Mutating a minibinder against a Spirochaetales stress responsive protein

The target is a stress responsive protein from Spirochaetales.

Target sequence: MISHNVFFELKNDSEEAVSKLISECHKYLKPIEGIIYFIAGSMHEEHDRDVNVRDYHVATHVTFRNQEAHDKYQIHPLHNEFAERNKDNWKSVRVFDWLPDYNC

Starting binder: SKERPLSMSEAKEVLAKARAFQKELRKRGISASLVGDIFVVSENMTEKQKKDKLELAKKFGMEFMPGEEKFVRLIFKKN

Folding the sequences together gives this model.
Amino acid sequence: MISHNVFFELKNDSEEAVSKLISECHKYLKPIEGIIYFIAGSMHEEHDRDVNVRDYHVATHVTFRNQEAHDKYQIHPLHNEFAERNKDNWKSVRVFDWLPDYNC
Amino acid sequence: SKERPLSMSEAKEVLAKARAFQKELRKRGISASLVGDIFVVSENMTEKQKKDKLELAKKFGMEFMPGEEKFVRLIFKKN
């Protein structure tokens, strides 16, 4: 299992632009096969402790069953279209990939 | 067209090419992340690093958009 998390900082960070990018995530990324769990949303602005990372506007969380599912997602035609449609408004993009531990 | 879903073997080849390109960029102090078929590159490149990025992209057969210094498109080609 792989947890894939992406944090988008936008050039135009209006509420409309933020909402549009989240909608694009649901339209182009969420339908891709091999995803166990998908969620997208905006930065929680009221959480402003020094340890809070606040230099982004939209986050996506994607959980994959395995490396094969991740690899197909990464180069999927829908994922490519998402990137092409939205890249011009990206100021920065940061990715945090990690391995969930099932042990309780 | 080139928007067909890739096979698993084709996907592995594309990602291996992407990883090799990223390793070459890293040797030159350039950070990059693949998002879809686009590498998003660090904003804080020197002029030398910008030239190296362009040369490497051409060497790897990647498409570079005019005026797009931050982005390099990864193109999968068969033979």

Every structure here is predicted, and each verdict on binding is computed from those structures, not measured.

Q: What does F71->L do to the starting binder?

A: Computed binding goes down. The mutation swaps an aromatic ring on the binder's third strand for a smaller, branched side chain. The model cannot place either version on the target with confidence, so contacts offer no explanation. The starting design remains the parent, the best so far and the basis for the next mutant.

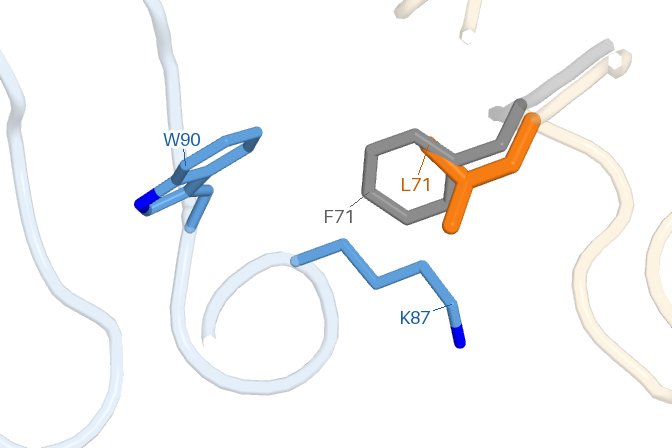
F71->L near target K87 and W90, with the old side chain in gray, the new one in orange and target residues in blue. Each close-up shows one of several predicted models, with close polar atoms joined by dashes; the text follows the consensus of the predictions, so the two can differ.

Q: What about F76->V, in a binder loop?

A: This mutant is predicted to bind better and becomes the parent. The model now settles on a placement for the binder, yet V76 makes no consistent contact with the target. Any benefit is probably indirect, perhaps through the binder's own shape.

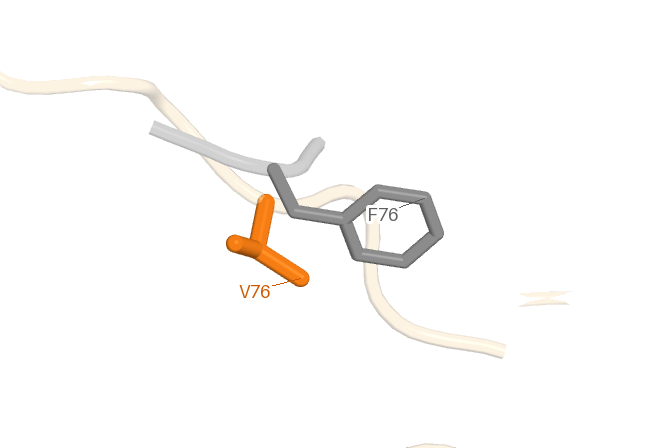
F76->V, with no target residue near enough to draw.

Q: How does L6->N fare?

A: Predicted affinity is lower, and the parent stays. In the parent, loop residue L6 rests against target I75, a natural hydrophobic pairing. With polar asparagine there, the docking becomes uncertain. This parent may depend on leucine to cover I75.

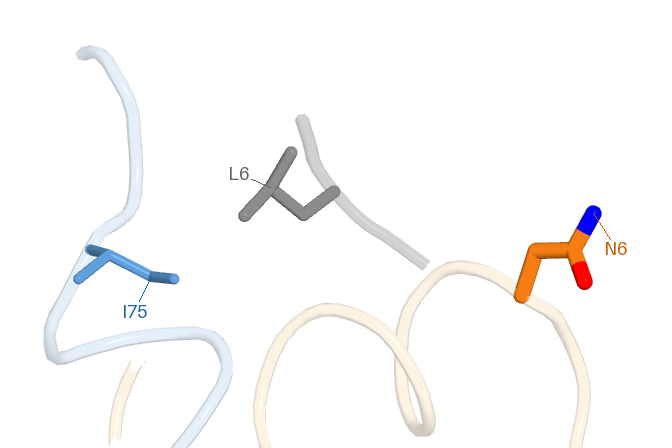
L6->N near target I75, with the mutant overlaid on the parent's pose.

Q: What happens with P5->E/A11->I?

A: Computed binding goes up sharply, and both mutations are carried forward. On the binder's first helix, A11 only grazed target D71 and I75, whereas I11 sits firmly against both and against K72. In the loop, P5 leaned on target P77, but E5 finds no regular partner, and binder L6 leaves I75. The larger isoleucine plausibly takes over covering the target helix, though neither mutation is tested alone.

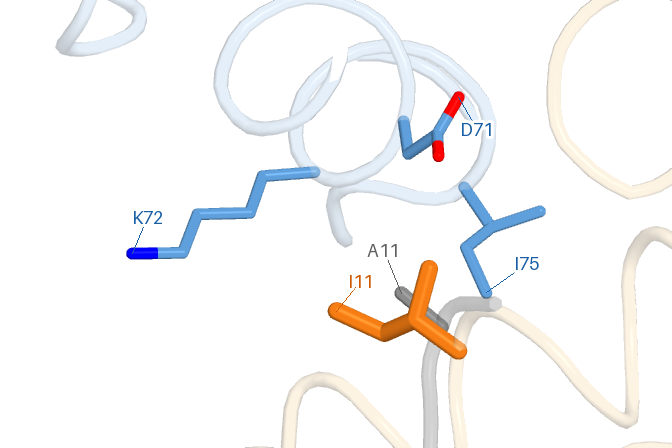
A11->I beside target D71, K72 and I75.

Q: And L15->K, one turn along the same helix?

A: The mutant is much less likely to bind, by the model, and is dropped. L15 lay against target D71 and Q74. Lysine keeps D71 and forms a salt bridge with it, but lets go of Q74. Binder E3 and E5 pick up contacts, while binder S33, L34 and V40 lose theirs with target V93, Q74 and W90, respectively. The salt bridge apparently cannot replace leucine's nonpolar fit.

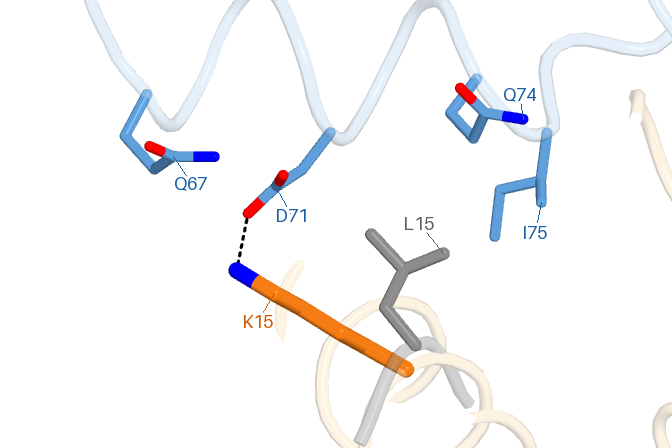
L15->K among target Q67, D71, Q74 and I75.

Q: What comes of V35->A, on the binder's first strand?

A: It is predicted to weaken binding greatly, so valine stays. V35 reached both W90 and V93 of the target, while alanine reaches only W90. The hydrogen bond from binder S33 to the backbone of target V93 also disappears. A lone methyl group is probably too small to fill this hydrophobic spot.

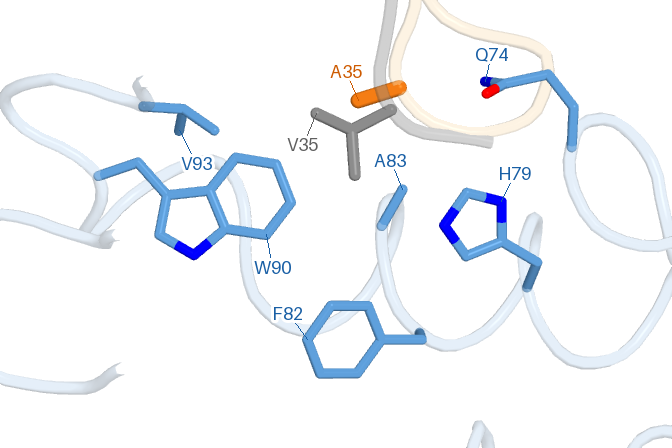
V35->A with target Q74, H79, F82, A83, W90 and V93.

Q: How does the pair I11->F/V40->H do?

A: Predicted affinity is far lower, and neither mutation is kept. I11 had nestled against target D71, K72 and I75, and V40, on the second strand, against target W90. With rings at both positions, the model finds no convincing arrangement of the complex. Either ring could be too bulky, and histidine adds polarity, but their effects cannot be separated.

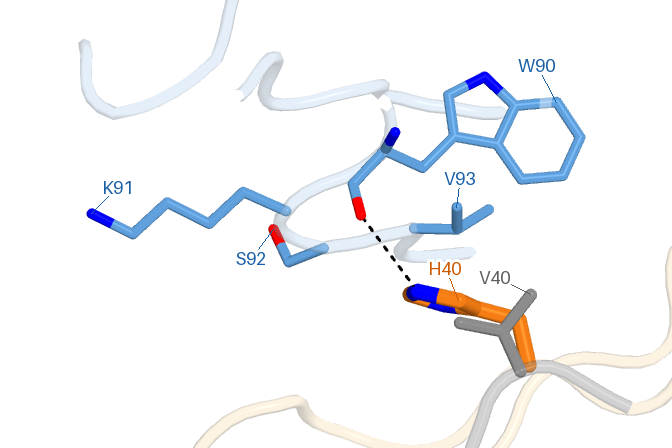
V40->H next to target W90, K91, S92 and V93.

Q: Does M65->W change anything?

A: Computed binding is about the same, and the parent stands. From its loop, M65 only brushed target K87, whereas tryptophan lies against it more fully. A broad ring can suit lysine's long carbon chain, but the added contact brings no clear gain.

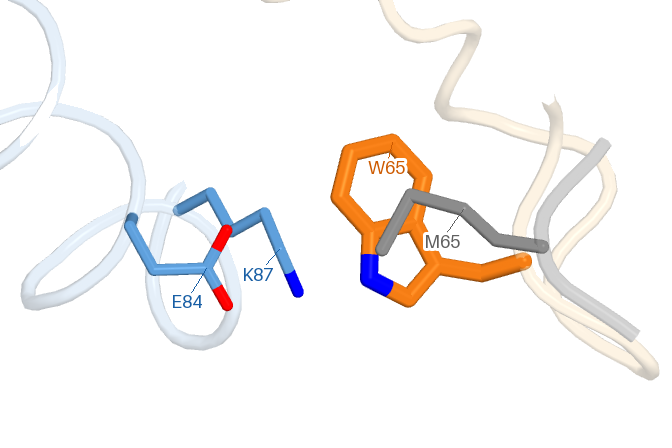
M65->W near target E84 and K87.

Q: What is the effect of I38->N, on the second strand?

A: The mutant is predicted to bind far worse and is set aside. I38 pressed against A83, E84 and K87 on a target helix, and with asparagine the binder has no dependable placement. Although two of those partners are charged, their carbon stems and the alanine offer a nonpolar surface that probably suits isoleucine better than an amide.

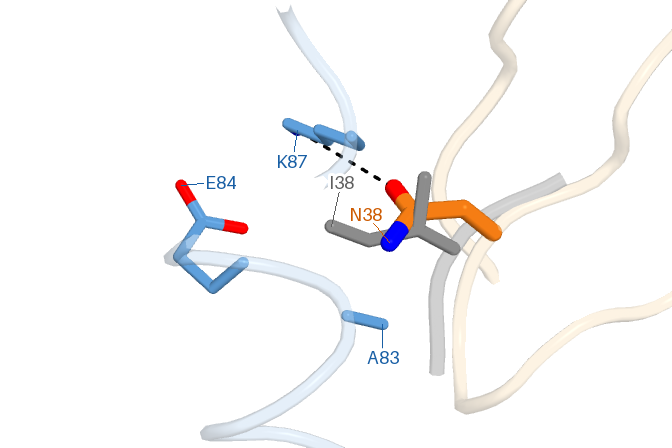
I38->N facing target A83, E84 and K87.

Q: What about E5->N?

A: Predicted affinity is essentially unchanged, so E5 is retained. Neither side chain makes lasting contact with the target, which suggests that the negative charge in this binder loop matters little.

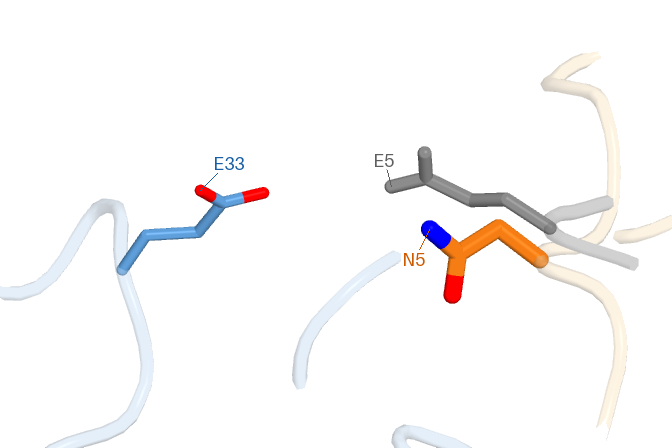
E5->N and target E33.

Q: How does F71->Y turn out?

A: Computed binding goes down, and the parent is unchanged. Like phenylalanine, tyrosine lies against target K87, and it adds a hydrogen bond to that residue's backbone. However, hydrogen bonds vanish between the binder's G36 backbone and target H79, and between binder K70 and the backbone of target K91. Accommodating the hydroxyl may shift the binder unfavorably.

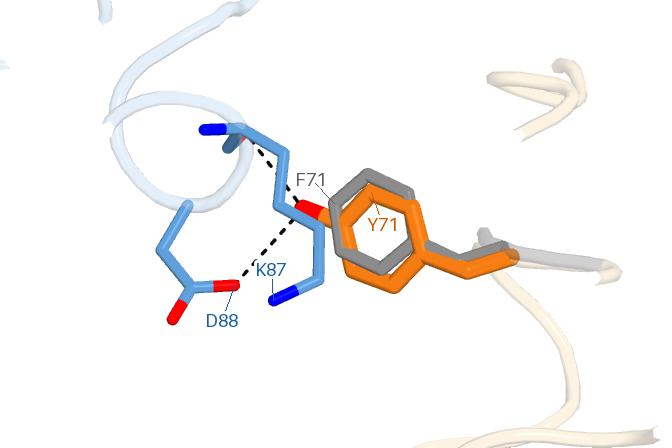
F71->Y alongside target K87 and D88.

Q: What does F71->L do in the current parent?

A: It is predicted to strengthen binding, and this mutant becomes the parent. Leucine keeps the contact with target K87. Binder S42 now touches target S92 and hydrogen bonds to the backbone of V93. Binder K70 loses its hydrogen bonds to the backbone of target W90 and K91, but also escapes the like charge of target K11. The same mutation lowered computed binding in the starting design, so its value seems to depend on the mutations acquired since.

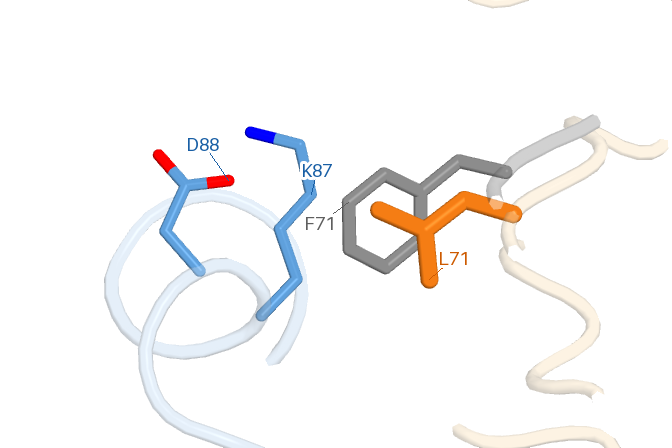
F71->L alongside target K87 and D88.

Q: What follows from F64->P, in a binder loop?

A: The mutant is more likely to bind, by the model, and takes over as parent. Neither residue holds a contact with the target, and binder V14 and V35 lose touch with target I75 and V93, respectively. The contacts do not explain the gain, though proline might stiffen the loop helpfully.

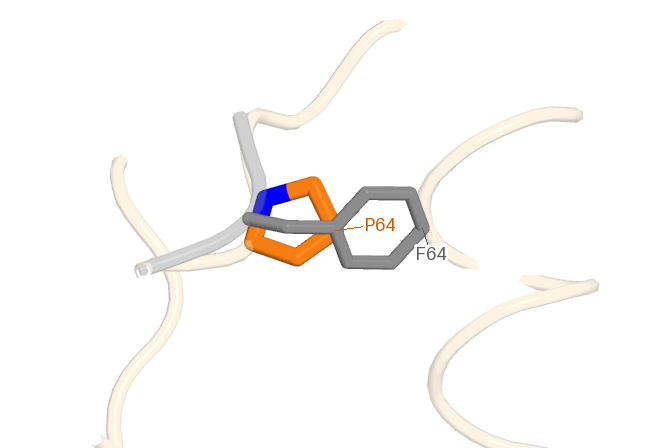
F64->P, with no target residue in drawing range.

Q: Does S31->N make a difference?

A: Computed binding holds roughly level, and serine stays. Both residues are small and polar, and neither engages the target consistently from this loop.

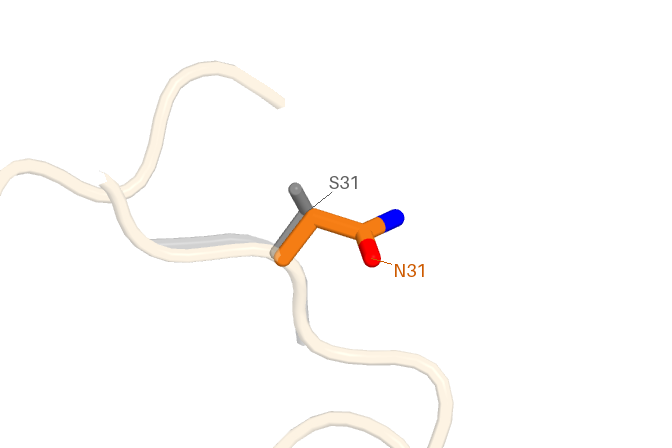
S31->N, with no target residue close enough to show.

Q: And E43->D?

A: The mutant is predicted to bind about as well as the parent, which is kept. The mutation shortens a loop side chain while preserving its charge, and neither version has a stable partner on the target.

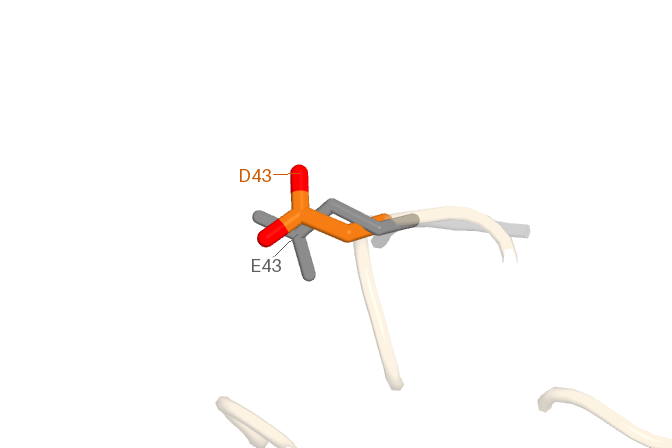
E43->D, with no target residue near enough to appear.

Q: What happens with L15->E?

A: Computed binding goes down steeply, so leucine remains. The parent's L15 sits against target D71 and Q74, while the glutamate mutant cannot be docked with any certainty. Repulsion from D71 may contribute, but lysine also fared badly here, so the simpler inference is that this position favors a nonpolar side chain over either charge.

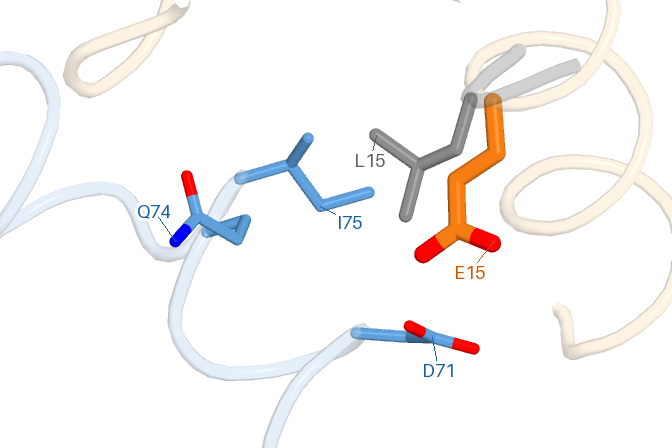
L15->E near target D71, Q74 and I75.

The best design overall carries P5->E/A11->I/F64->P/F71->L/F76->V. It is predicted to bind far better than the starting binder, and the model is confident of its interface.

Final binder: SKERELSMSEIKEVLAKARAFQKELRKRGISASLVGDIFVVSENMTEKQKKDKLELAKKFGMEPMPGEEKLVRLIVKKN

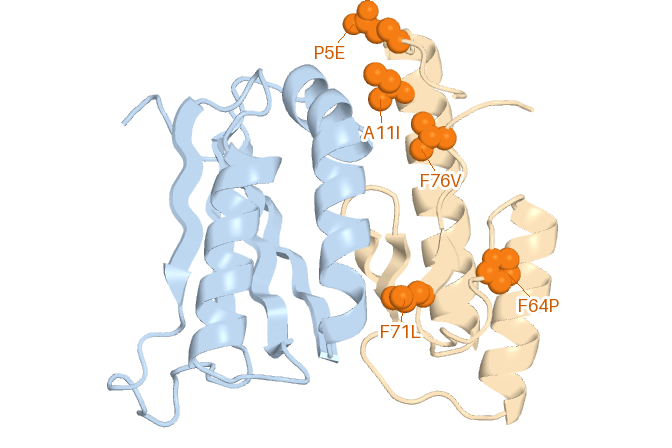
The final complex, with the target in pale blue, the binder in pale orange and side chains that differ from the start as orange spheres.

So what does this target want? The predictions favor nonpolar, non-aromatic side chains on two neighboring surfaces. On the binder's first helix, M8 meets target E68 and K72, I11 meets D71 and I75, and L15 meets D71 and Q74. On the binder's strands, V35 fits against target F8, F82 and W90, V40 against W90 and V93, and I38 against A83 and K87. Binder L71 also covers K87, and leucine is favored there once the other contacts are in place.

Polar contacts surround these in the model. Binder S33 and S42 hydrogen bond to the backbone of target V93. The binder's backbone at G36 and D37 bonds to target Q74, H79 and N80, and binder R73 forms a salt bridge with target E84.

The predictions argue against a charge at binder position 15, alanine at 35, asparagine at 38, tyrosine at 71, and phenylalanine at 11 combined with histidine at 40. They tolerate the swaps tried at 31, 43 and 65, and asparagine for glutamate at 5. They also favor P64 and V76, neither of which has a steady target partner. Above all, they favor preserving snug nonpolar packing, even where a new salt bridge or hydrogen bond is on offer.